# Side-chain swaps in a nanobody designed against a DUF2442 protein

Target, a DUF2442 domain-containing protein from Comamonadaceae: MTETRPLLPRVTKVKTLDNFELLLEFKDGAVKSFDVKPYLEFPAFQRLKVGGMFAKAHVSHGTVVWDDMLDLAPETLYLKGVAHAGLPPMNQT

Starting nanobody: QVQLVESGGGLVQAGGSLRLACIASGRTSDIIARAWFRQAPGKEREFVAAIIEVLRGPYYGESVKGRFTISRDNAKNTVYLQMNRLKPEDTAVYFCAAYVLVIDYYGNSGSEEFWGQGTQVTVSS

In silico complex, binder last:
Amino acid sequence: MTETRPLLPRVTKVKTLDNFELLLEFKDGAVKSFDVKPYLEFPAFQRLKVGGMFAKAHVSHGTVVWDDMLDLAPETLYLKGVAHAGLPPMNQT
Amino acid sequence: QVQLVESGGGLVQAGGSLRLACIASGRTSDIIARAWFRQAPGKEREFVAAIIEVLRGPYYGESVKGRFTISRDNAKNTVYLQMNRLKPEDTAVYFCAAYVLVIDYYGNSGSEEFWGQGTQVTVSS
Repeated sequence: MTETRPLLPRVTKVKTLDNFELLLEFKDGAVKSFDVKPYLEFPAFQRLKVGGMFAKAHVSHGTVVWDDMLDLAPETLYLKGVAHAGLPPMNQT
Repeated sequence: QVQLVESGGGLVQAGGSLRLACIASGRTSDIIARAWFRQAPGKEREFVAAIIEVLRGPYYGESVKGRFTISRDNAKNTVYLQMNRLKPEDTAVYFCAAYVLVIDYYGNSGSEEFWGQGTQVTVSS
């Protein structure tokens, strides 16, 4: 089986929400939220609980990054994110 | 709800290699991370390697970085730990773990951990 899956959209914008959720815009215009709480018990994520570090999330190379150790898989964000139907892209303030 | 079975441990000379496998069964669709830990006699359990679904790449403990590689075969529900350039200090019981998404009593999301029974790795000098 050599069938390739379609390329999944990259993340173009991120906004942090309360309670460790991310609001994401993807290149195809989709807007989704992603819950980071299940991951906070892992050592790599624990520093996000402290000092406003979670709010420092930013887009780099098509995904959400906090630093070199926390570089999220955009495929996971897209496939497991919760769609927000009817919401405008975040580049509209 | 998840059962884990390790295999591939054994005796190996320093400088050698071993490949561990961890097969998951049961309700595997909610697994959000797979990991390897190790515990030498008289020491605390030490993190070795993990694949966390939300991270782009694997994560390694500093003492094994560059020598060990974690990988997965989703069709077989299996993660592997390729251990190269083994040292006597790597001697330990190696445990695999799986972390499963759950909603707690208050409606908050979190994870539940499941462990295998362990496989012995012994590296002789």

The target site combines helical residues (Pro38, Tyr39, Ala44, Phe45, Thr76, Lys80), strand residues Phe34 and Asp35, and loop residues Glu41, Phe42 and Met69 to Ala73. All three of the nanobody's CDR loops reach it, and nanobody numbering is sequential along the chain.

All structures and outcomes here are computed rather than measured, so every binding call is a prediction from a modeled interface. Each design applies swaps to the parent sequence, the best nanobody so far, and is compared with it.

## I52P, E53P and I103P

In CDR2, Ile52 packs against target Tyr39, Phe42 and Phe45, while Glu53 hydrogen-bonds through its own backbone to target Thr76 and forms a salt bridge with Lys80. Ile103 in CDR3 makes no consistent contact. According to the structural model, three prolines here decrease binding. No reliable pose emerges, and the cause cannot be assigned to one swap.

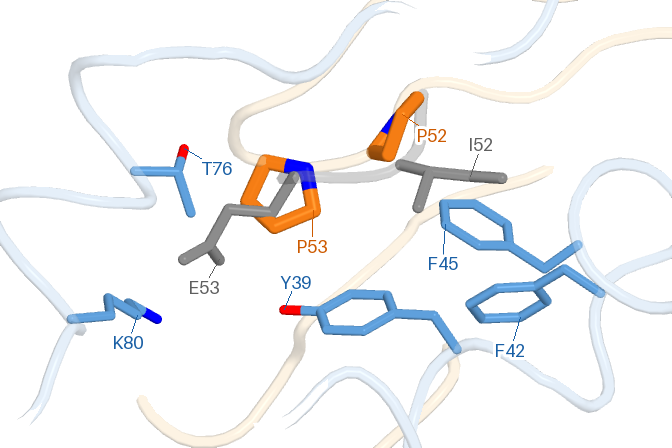
E53P and I52P overlaid on the parent pose, with old side chains gray, new ones orange, and target Tyr39, Phe42, Phe45, Thr76 and Lys80 blue. Only one of the repeated predictions is pictured each time, with dashes for its possible hydrogen bonds; only those that persist from model to model count as bonds in the text.

## S109P

Ser109 in CDR3 hydrogen-bonds to target Asp35 and rests against Pro38. S109P is predicted to be unfavorable for binding, and its placement is uncertain. Proline lacks the hydroxyl and restricts the backbone, either of which may matter.

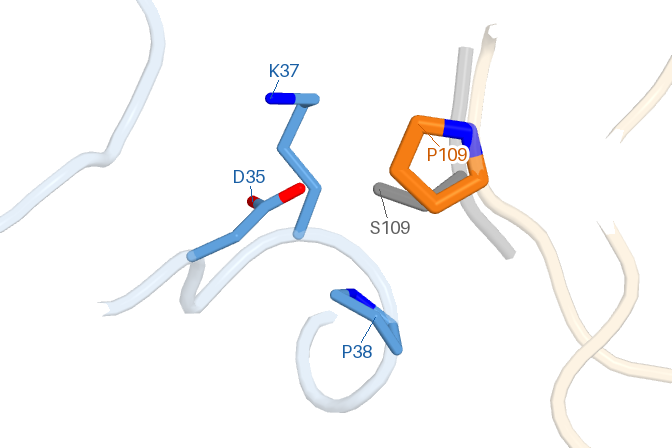
S109P overlaid on the parent pose, beside target Asp35, Lys37 and Pro38.

## A33P, Y59N and G110P

Ala33 in CDR1 contacts target Phe42, Tyr59 in CDR2 lies against target Ala44 and Met69, and Gly110 in CDR3 grazes target Pro38. Under these swaps, predicted affinity moves downward, with no dependable pose. Losing the aromatic ring or stiffening the loops could be responsible.

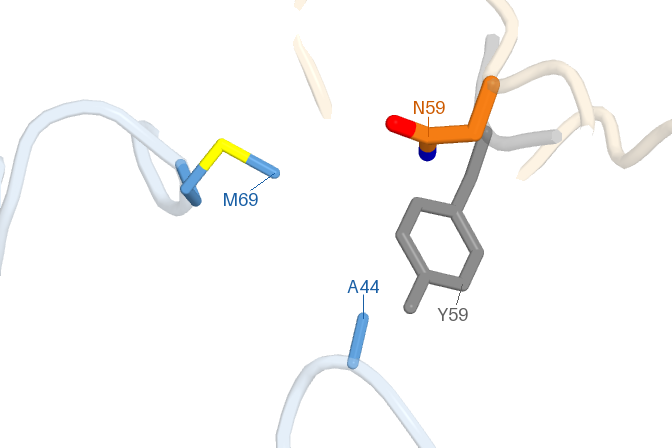
Y59N with target Ala44 and Met69.

## E53M

The binder's Glu53 makes polar contacts with target Thr76 and Lys80. The E53M variant should, by the model, bind less tightly than the parent sequence. Its pose is unresolved, possibly because a long nonpolar side chain suits this polar spot poorly.

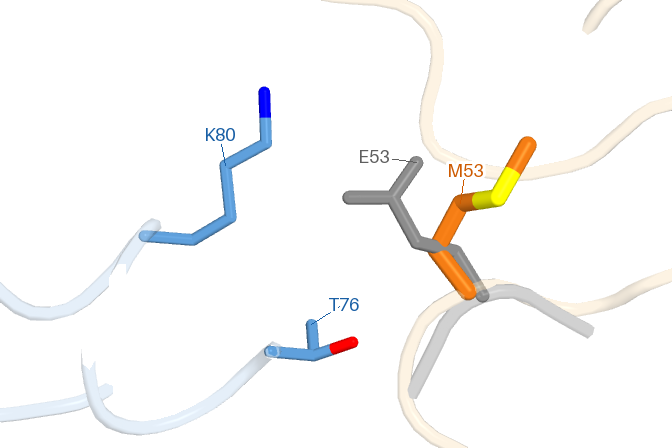
E53M with target Thr76 and Lys80.

## L55I and Y99F

Leu55 in CDR2 packs against target Phe45 and Leu70, and Tyr99 in CDR3 against target Phe42. The prediction for this pair is reduced binding. The model cannot place the variant reliably, and the contacts do not explain why such conservative swaps are costly.

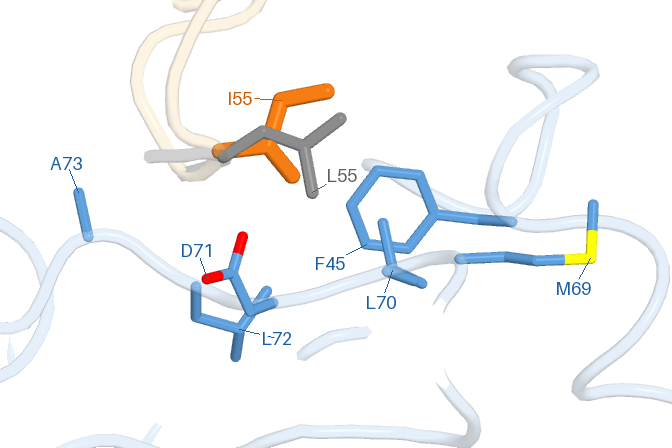
L55I with target Phe45 and Met69 to Ala73.

## R56I

Arg56 in CDR2 holds target Asp71 through packing, a salt bridge and a hydrogen bond between backbones. According to the structural model, R56I decreases binding, leaving no trustworthy pose. Isoleucine cannot pair with the aspartate's charge, which is a likely reason.

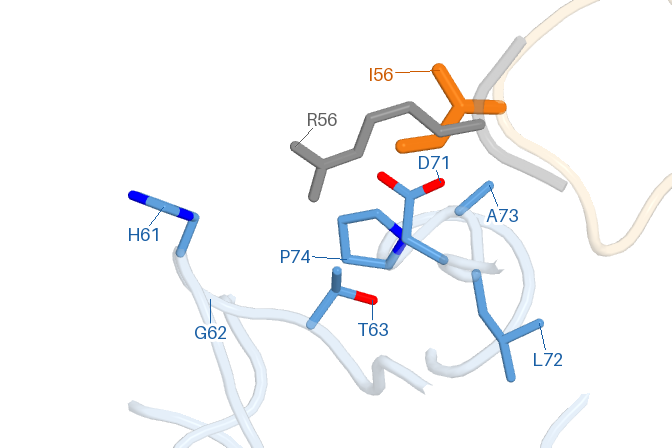
R56I with target residues including Asp71, Leu72 and Ala73.

## R56G, G110A and S111R

Binder Arg56 pairs with target Asp71. In CDR3, Gly110 brushes target Pro38, and Ser111 brushes Pro38 and Glu41. The combination is computed to be unfavorable for binding, and its pose is uncertain. This fits a role for Arg56, though the CDR3 swaps may contribute.

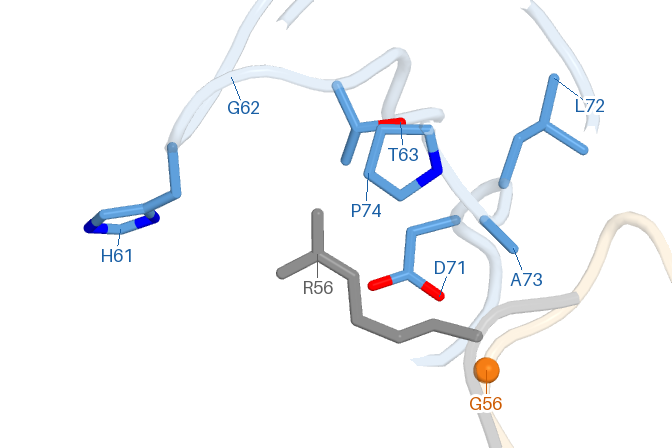
R56G with target residues including Asp71, Leu72 and Ala73.

## L101Y

Leu101 in CDR3 packs against target Pro38. Under L101Y, predicted affinity moves sharply upward, and this design becomes the parent sequence.

Tyr101 keeps the Pro38 contact and adds packing and a hydrogen bond with target Asp35. Aromatic rings sit well against proline, and the hydroxyl suits a carboxylate, which probably explains the gain. Elsewhere, binder Arg56 reaches target Ala73 and binder Ser109 hydrogen-bonds to target Lys37, while binder Ile52 loses target Phe45.

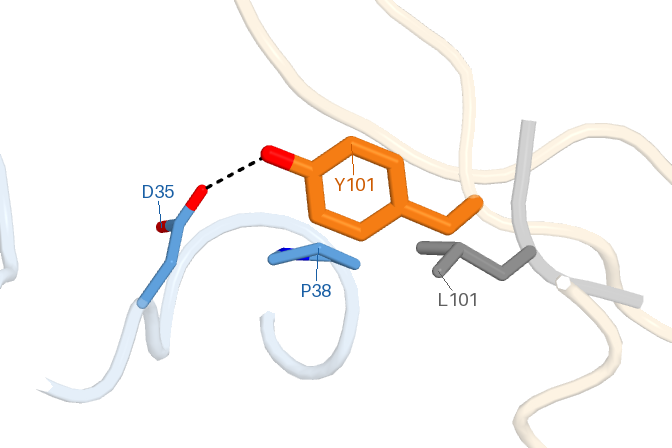
L101Y with target Asp35 and Pro38.

## E53I

The binder's Glu53 now hydrogen-bonds to target Tyr39 as well as engaging Thr76 and Lys80. The E53I variant is expected to bind far less tightly than the parent sequence, and it has no reliable pose. As with methionine, nonpolar bulk appears to suit this position poorly.

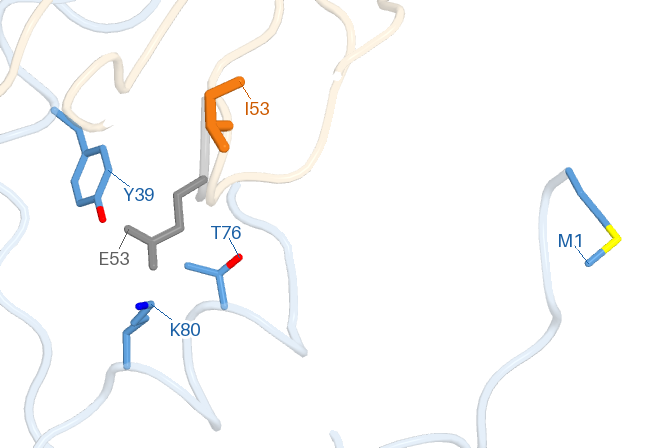
E53I with target Met1, Tyr39, Thr76 and Lys80.

## S29D and Y101L

Ser29 in CDR1 lies at the edge of target Lys80, and binder Tyr101 contacts target Asp35 and Pro38. The predicted effect of the two swaps is reduced binding.

Asp29 only grazes Lys80 despite its complementary charge, and Leu101 retains Pro38 alone. Binder Ser109 also loses target Lys37. Undoing the tyrosine is the likely cause, given its earlier effect as a single swap.

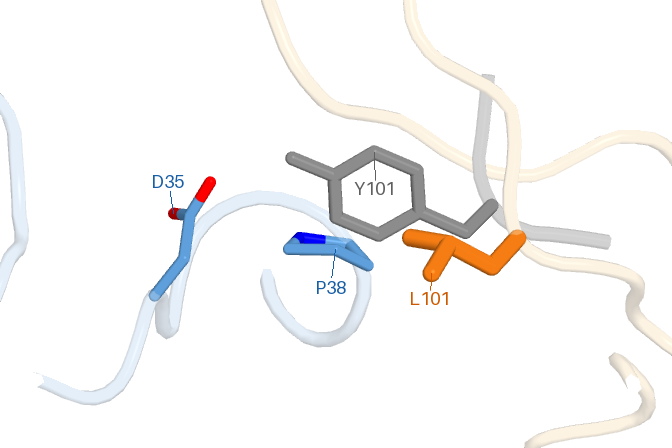
Y101L with target Asp35 and Pro38.

## S29P and S111F

Both binder serines are peripheral, Ser29 near target Lys80 and Ser111 near target Pro38 and Glu41. According to the structural model, the pair greatly decreases binding, and no clear pose remains. The light original contacts do not explain this, although a constrained CDR1 or crowding by phenylalanine might.

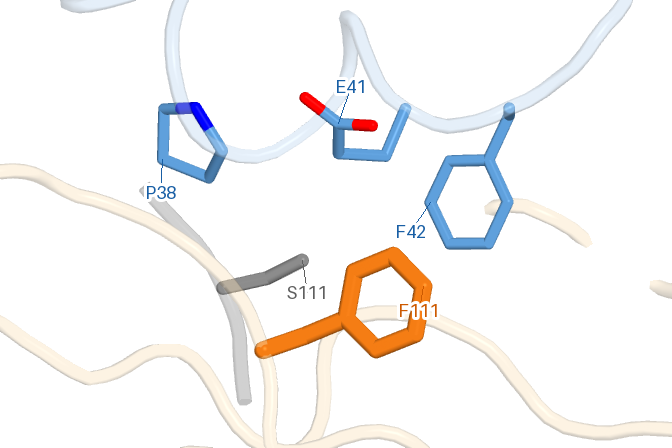
S111F with target Pro38, Glu41 and Phe42.

## E53D and G57S

Binder Glu53 engages target Tyr39, Thr76 and Lys80, while Gly57 in CDR2 has no persistent contact. The pair is predicted to be favorable for binding and is carried forward.

Asp53 preserves the hydrogen bonds and salt bridge and adds packing against Tyr39. Binder Ile31 gains a backbone hydrogen bond with Lys80. The shorter acid may fit more snugly, but Ser57, though still without steady contact, could influence the loop's shape.

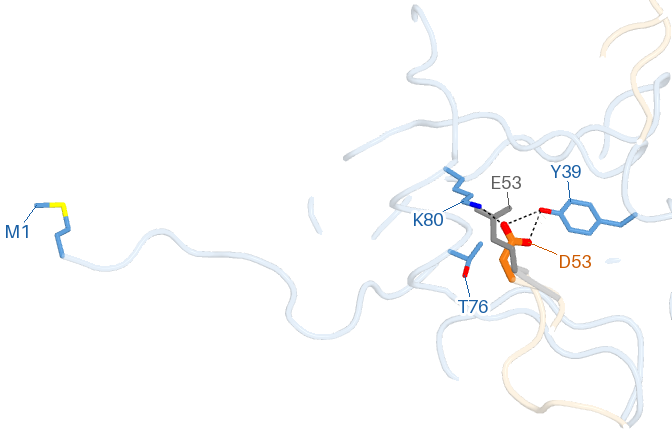
E53D with target Met1, Tyr39, Thr76 and Lys80.

## D53P

Binder Asp53 hydrogen-bonds to target Tyr39 and Thr76 and pairs with Lys80. Under D53P, predicted affinity barely moves, and the parent sequence is retained.

Pro53 keeps only the backbone hydrogen bond with Thr76, and binder Ile31 loses its bond to Lys80. The salt bridge therefore seems dispensable in this background. Proline may be tolerated because it is compact or suits the loop's shape, whereas methionine and isoleucine, tried in earlier parents, are bulkier.

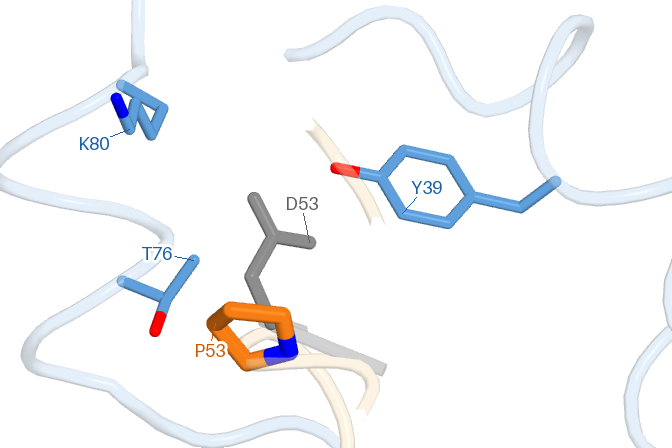
D53P with target Tyr39, Thr76 and Lys80.

## I31T, L55A and S111N

In the binder, Ile31 of CDR1 makes a backbone hydrogen bond with target Lys80, Leu55 packs against target Phe45, and Ser111 grazes target Pro38. By the model, this variant should bind more tightly than the parent sequence, which it replaces.

Asn111 hydrogen-bonds to target Glu41 and the Pro38 backbone, and packs against Glu41. Thr31 and Ala55 touch the target only lightly. Binder Arg56 regains its full pairing with target Asp71 while leaving Ala73, and binder Asp53 loses packing against target Thr76 and Lys80. The asparagine's new hydrogen bonds plausibly help, but no swap is tested alone.

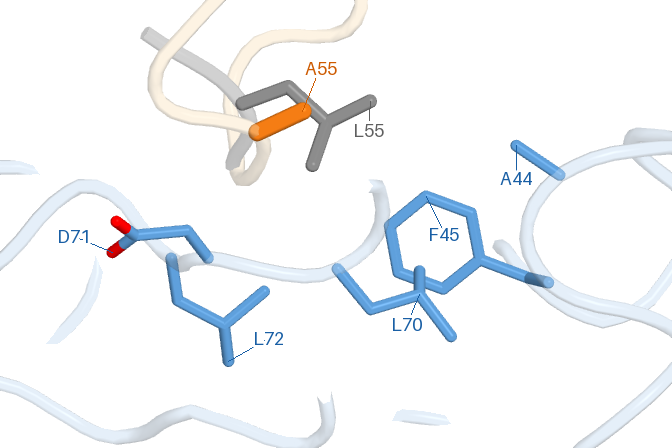
L55A with target Ala44, Phe45, Leu70, Asp71 and Leu72.

## A33F, I52L and V54I

Binder Ala33 contacts target Phe42, and binder Ile52 contacts target Tyr39, Phe42 and Phe45. Val54 in CDR2 sits among target Phe34, Tyr39, Phe45, Leu72 and Thr76, with a backbone hydrogen bond to Ala73. The prediction is greatly reduced binding, without a dependable pose. Enlarging or reshaping these side chains may overfill a close-fitting hydrophobic patch.

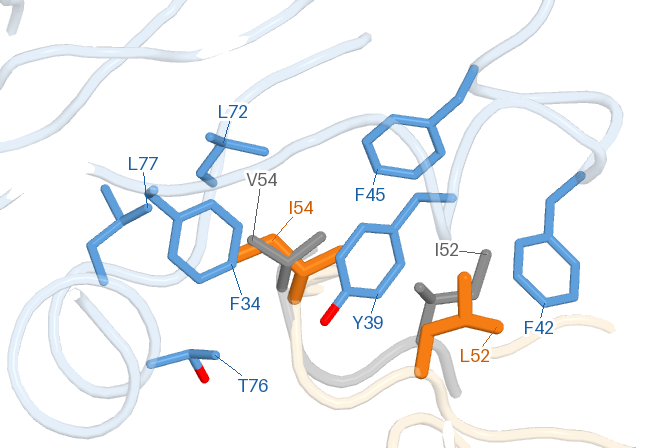
V54I and I52L with target residues including Phe34, Tyr39, Phe42, Phe45 and Leu72.

## Y59R, Y101I and N111T

Binder Tyr59 packs against target Ala44 and Met69 and hydrogen-bonds to the Met69 backbone. Binder Tyr101 now contacts only target Pro38, and binder Asn111 bonds to Pro38 and Glu41. According to the structural model, these swaps sharply decrease binding.

Arg59 only skims Ala44, Ile101 keeps Pro38, and Thr111 packs against Glu41 without either hydrogen bond. Binder Arg56 also loses its backbone bond to target Asp71. These losses probably outweigh the packing regained by binder Asp53 and Arg56.

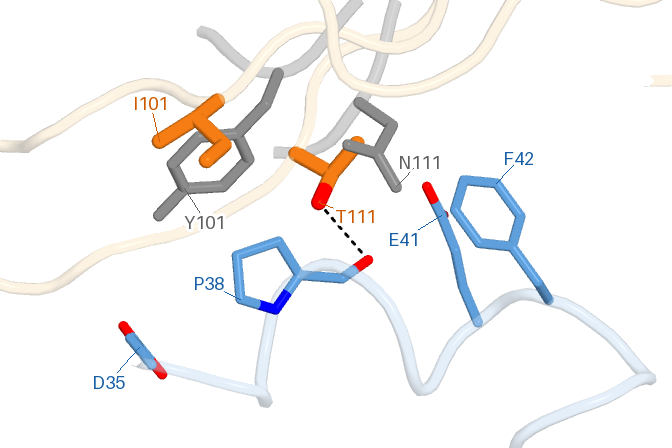
N111T and Y101I with target Asp35, Pro38, Glu41 and Phe42.

## I32Y and A55N

Ile32 in CDR1 packs against target Pro38, Tyr39 and Phe42, while binder Ala55 lightly touches target Phe45, Asp71 and Ala73. The pair is predicted to be strongly unfavorable for binding, and its placement is uncertain. Tyrosine may be too large, or asparagine too polar beside Phe45.

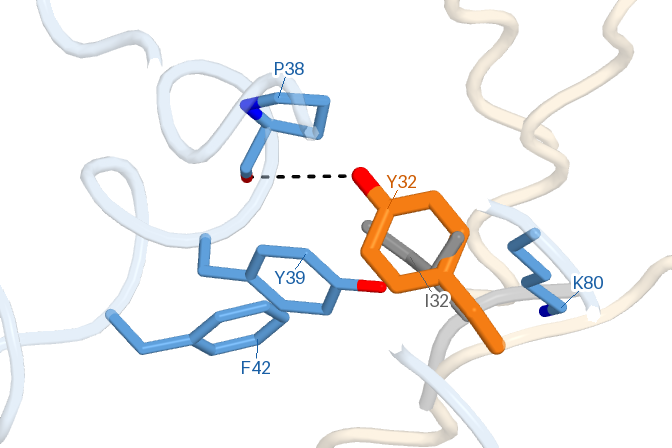
I32Y with target Pro38, Tyr39, Phe42 and Lys80.

## The final design

The best design carries I31T, E53D, L55A, G57S, L101Y and S111N. Its interface is modeled with confidence, and its predicted binding is far stronger than that of the starting nanobody.

Final sequence: QVQLVESGGGLVQAGGSLRLACIASGRTSDTIARAWFRQAPGKEREFVAAIIDVARSPYYGESVKGRFTISRDNAKNTVYLQMNRLKPEDTAVYFCAAYVYVIDYYGNSGNEEFWGQGTQVTVSS

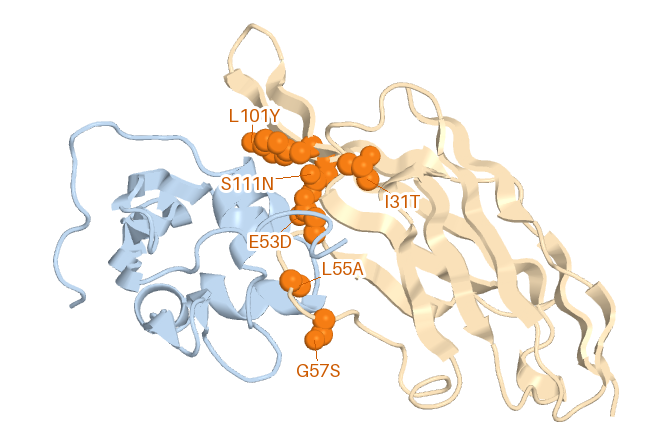
The final complex, with the target pale blue, the binder pale orange and side chains that differ from the start as orange spheres.

## What this target wants from a binder

The predictions favor a close hydrophobic fit around target Tyr39, Phe42 and Phe45, supplied by binder Ile32, Ala33, Ile52, Val54 and Tyr99. Every design that alters these binder residues is predicted to bind less well, although each carries several swaps.

Around that core, the predictions favor binder Arg56 against target Asp71, Tyr59 against target Ala44 and Met69, and Tyr101 against target Pro38. Tyr101 is the only gain isolated by a single swap, though its bond to target Asp35 is absent from the final model. Binder position 53 appears to suit a compact residue, aspartate or proline, and position 111 a small polar one such as asparagine, able to bond with target Pro38 and Glu41.

The predictions argue against methionine or isoleucine at binder position 53, loss of Arg56 and proline at 109. Less certainly, they also discourage added bulk in the core or at position 111.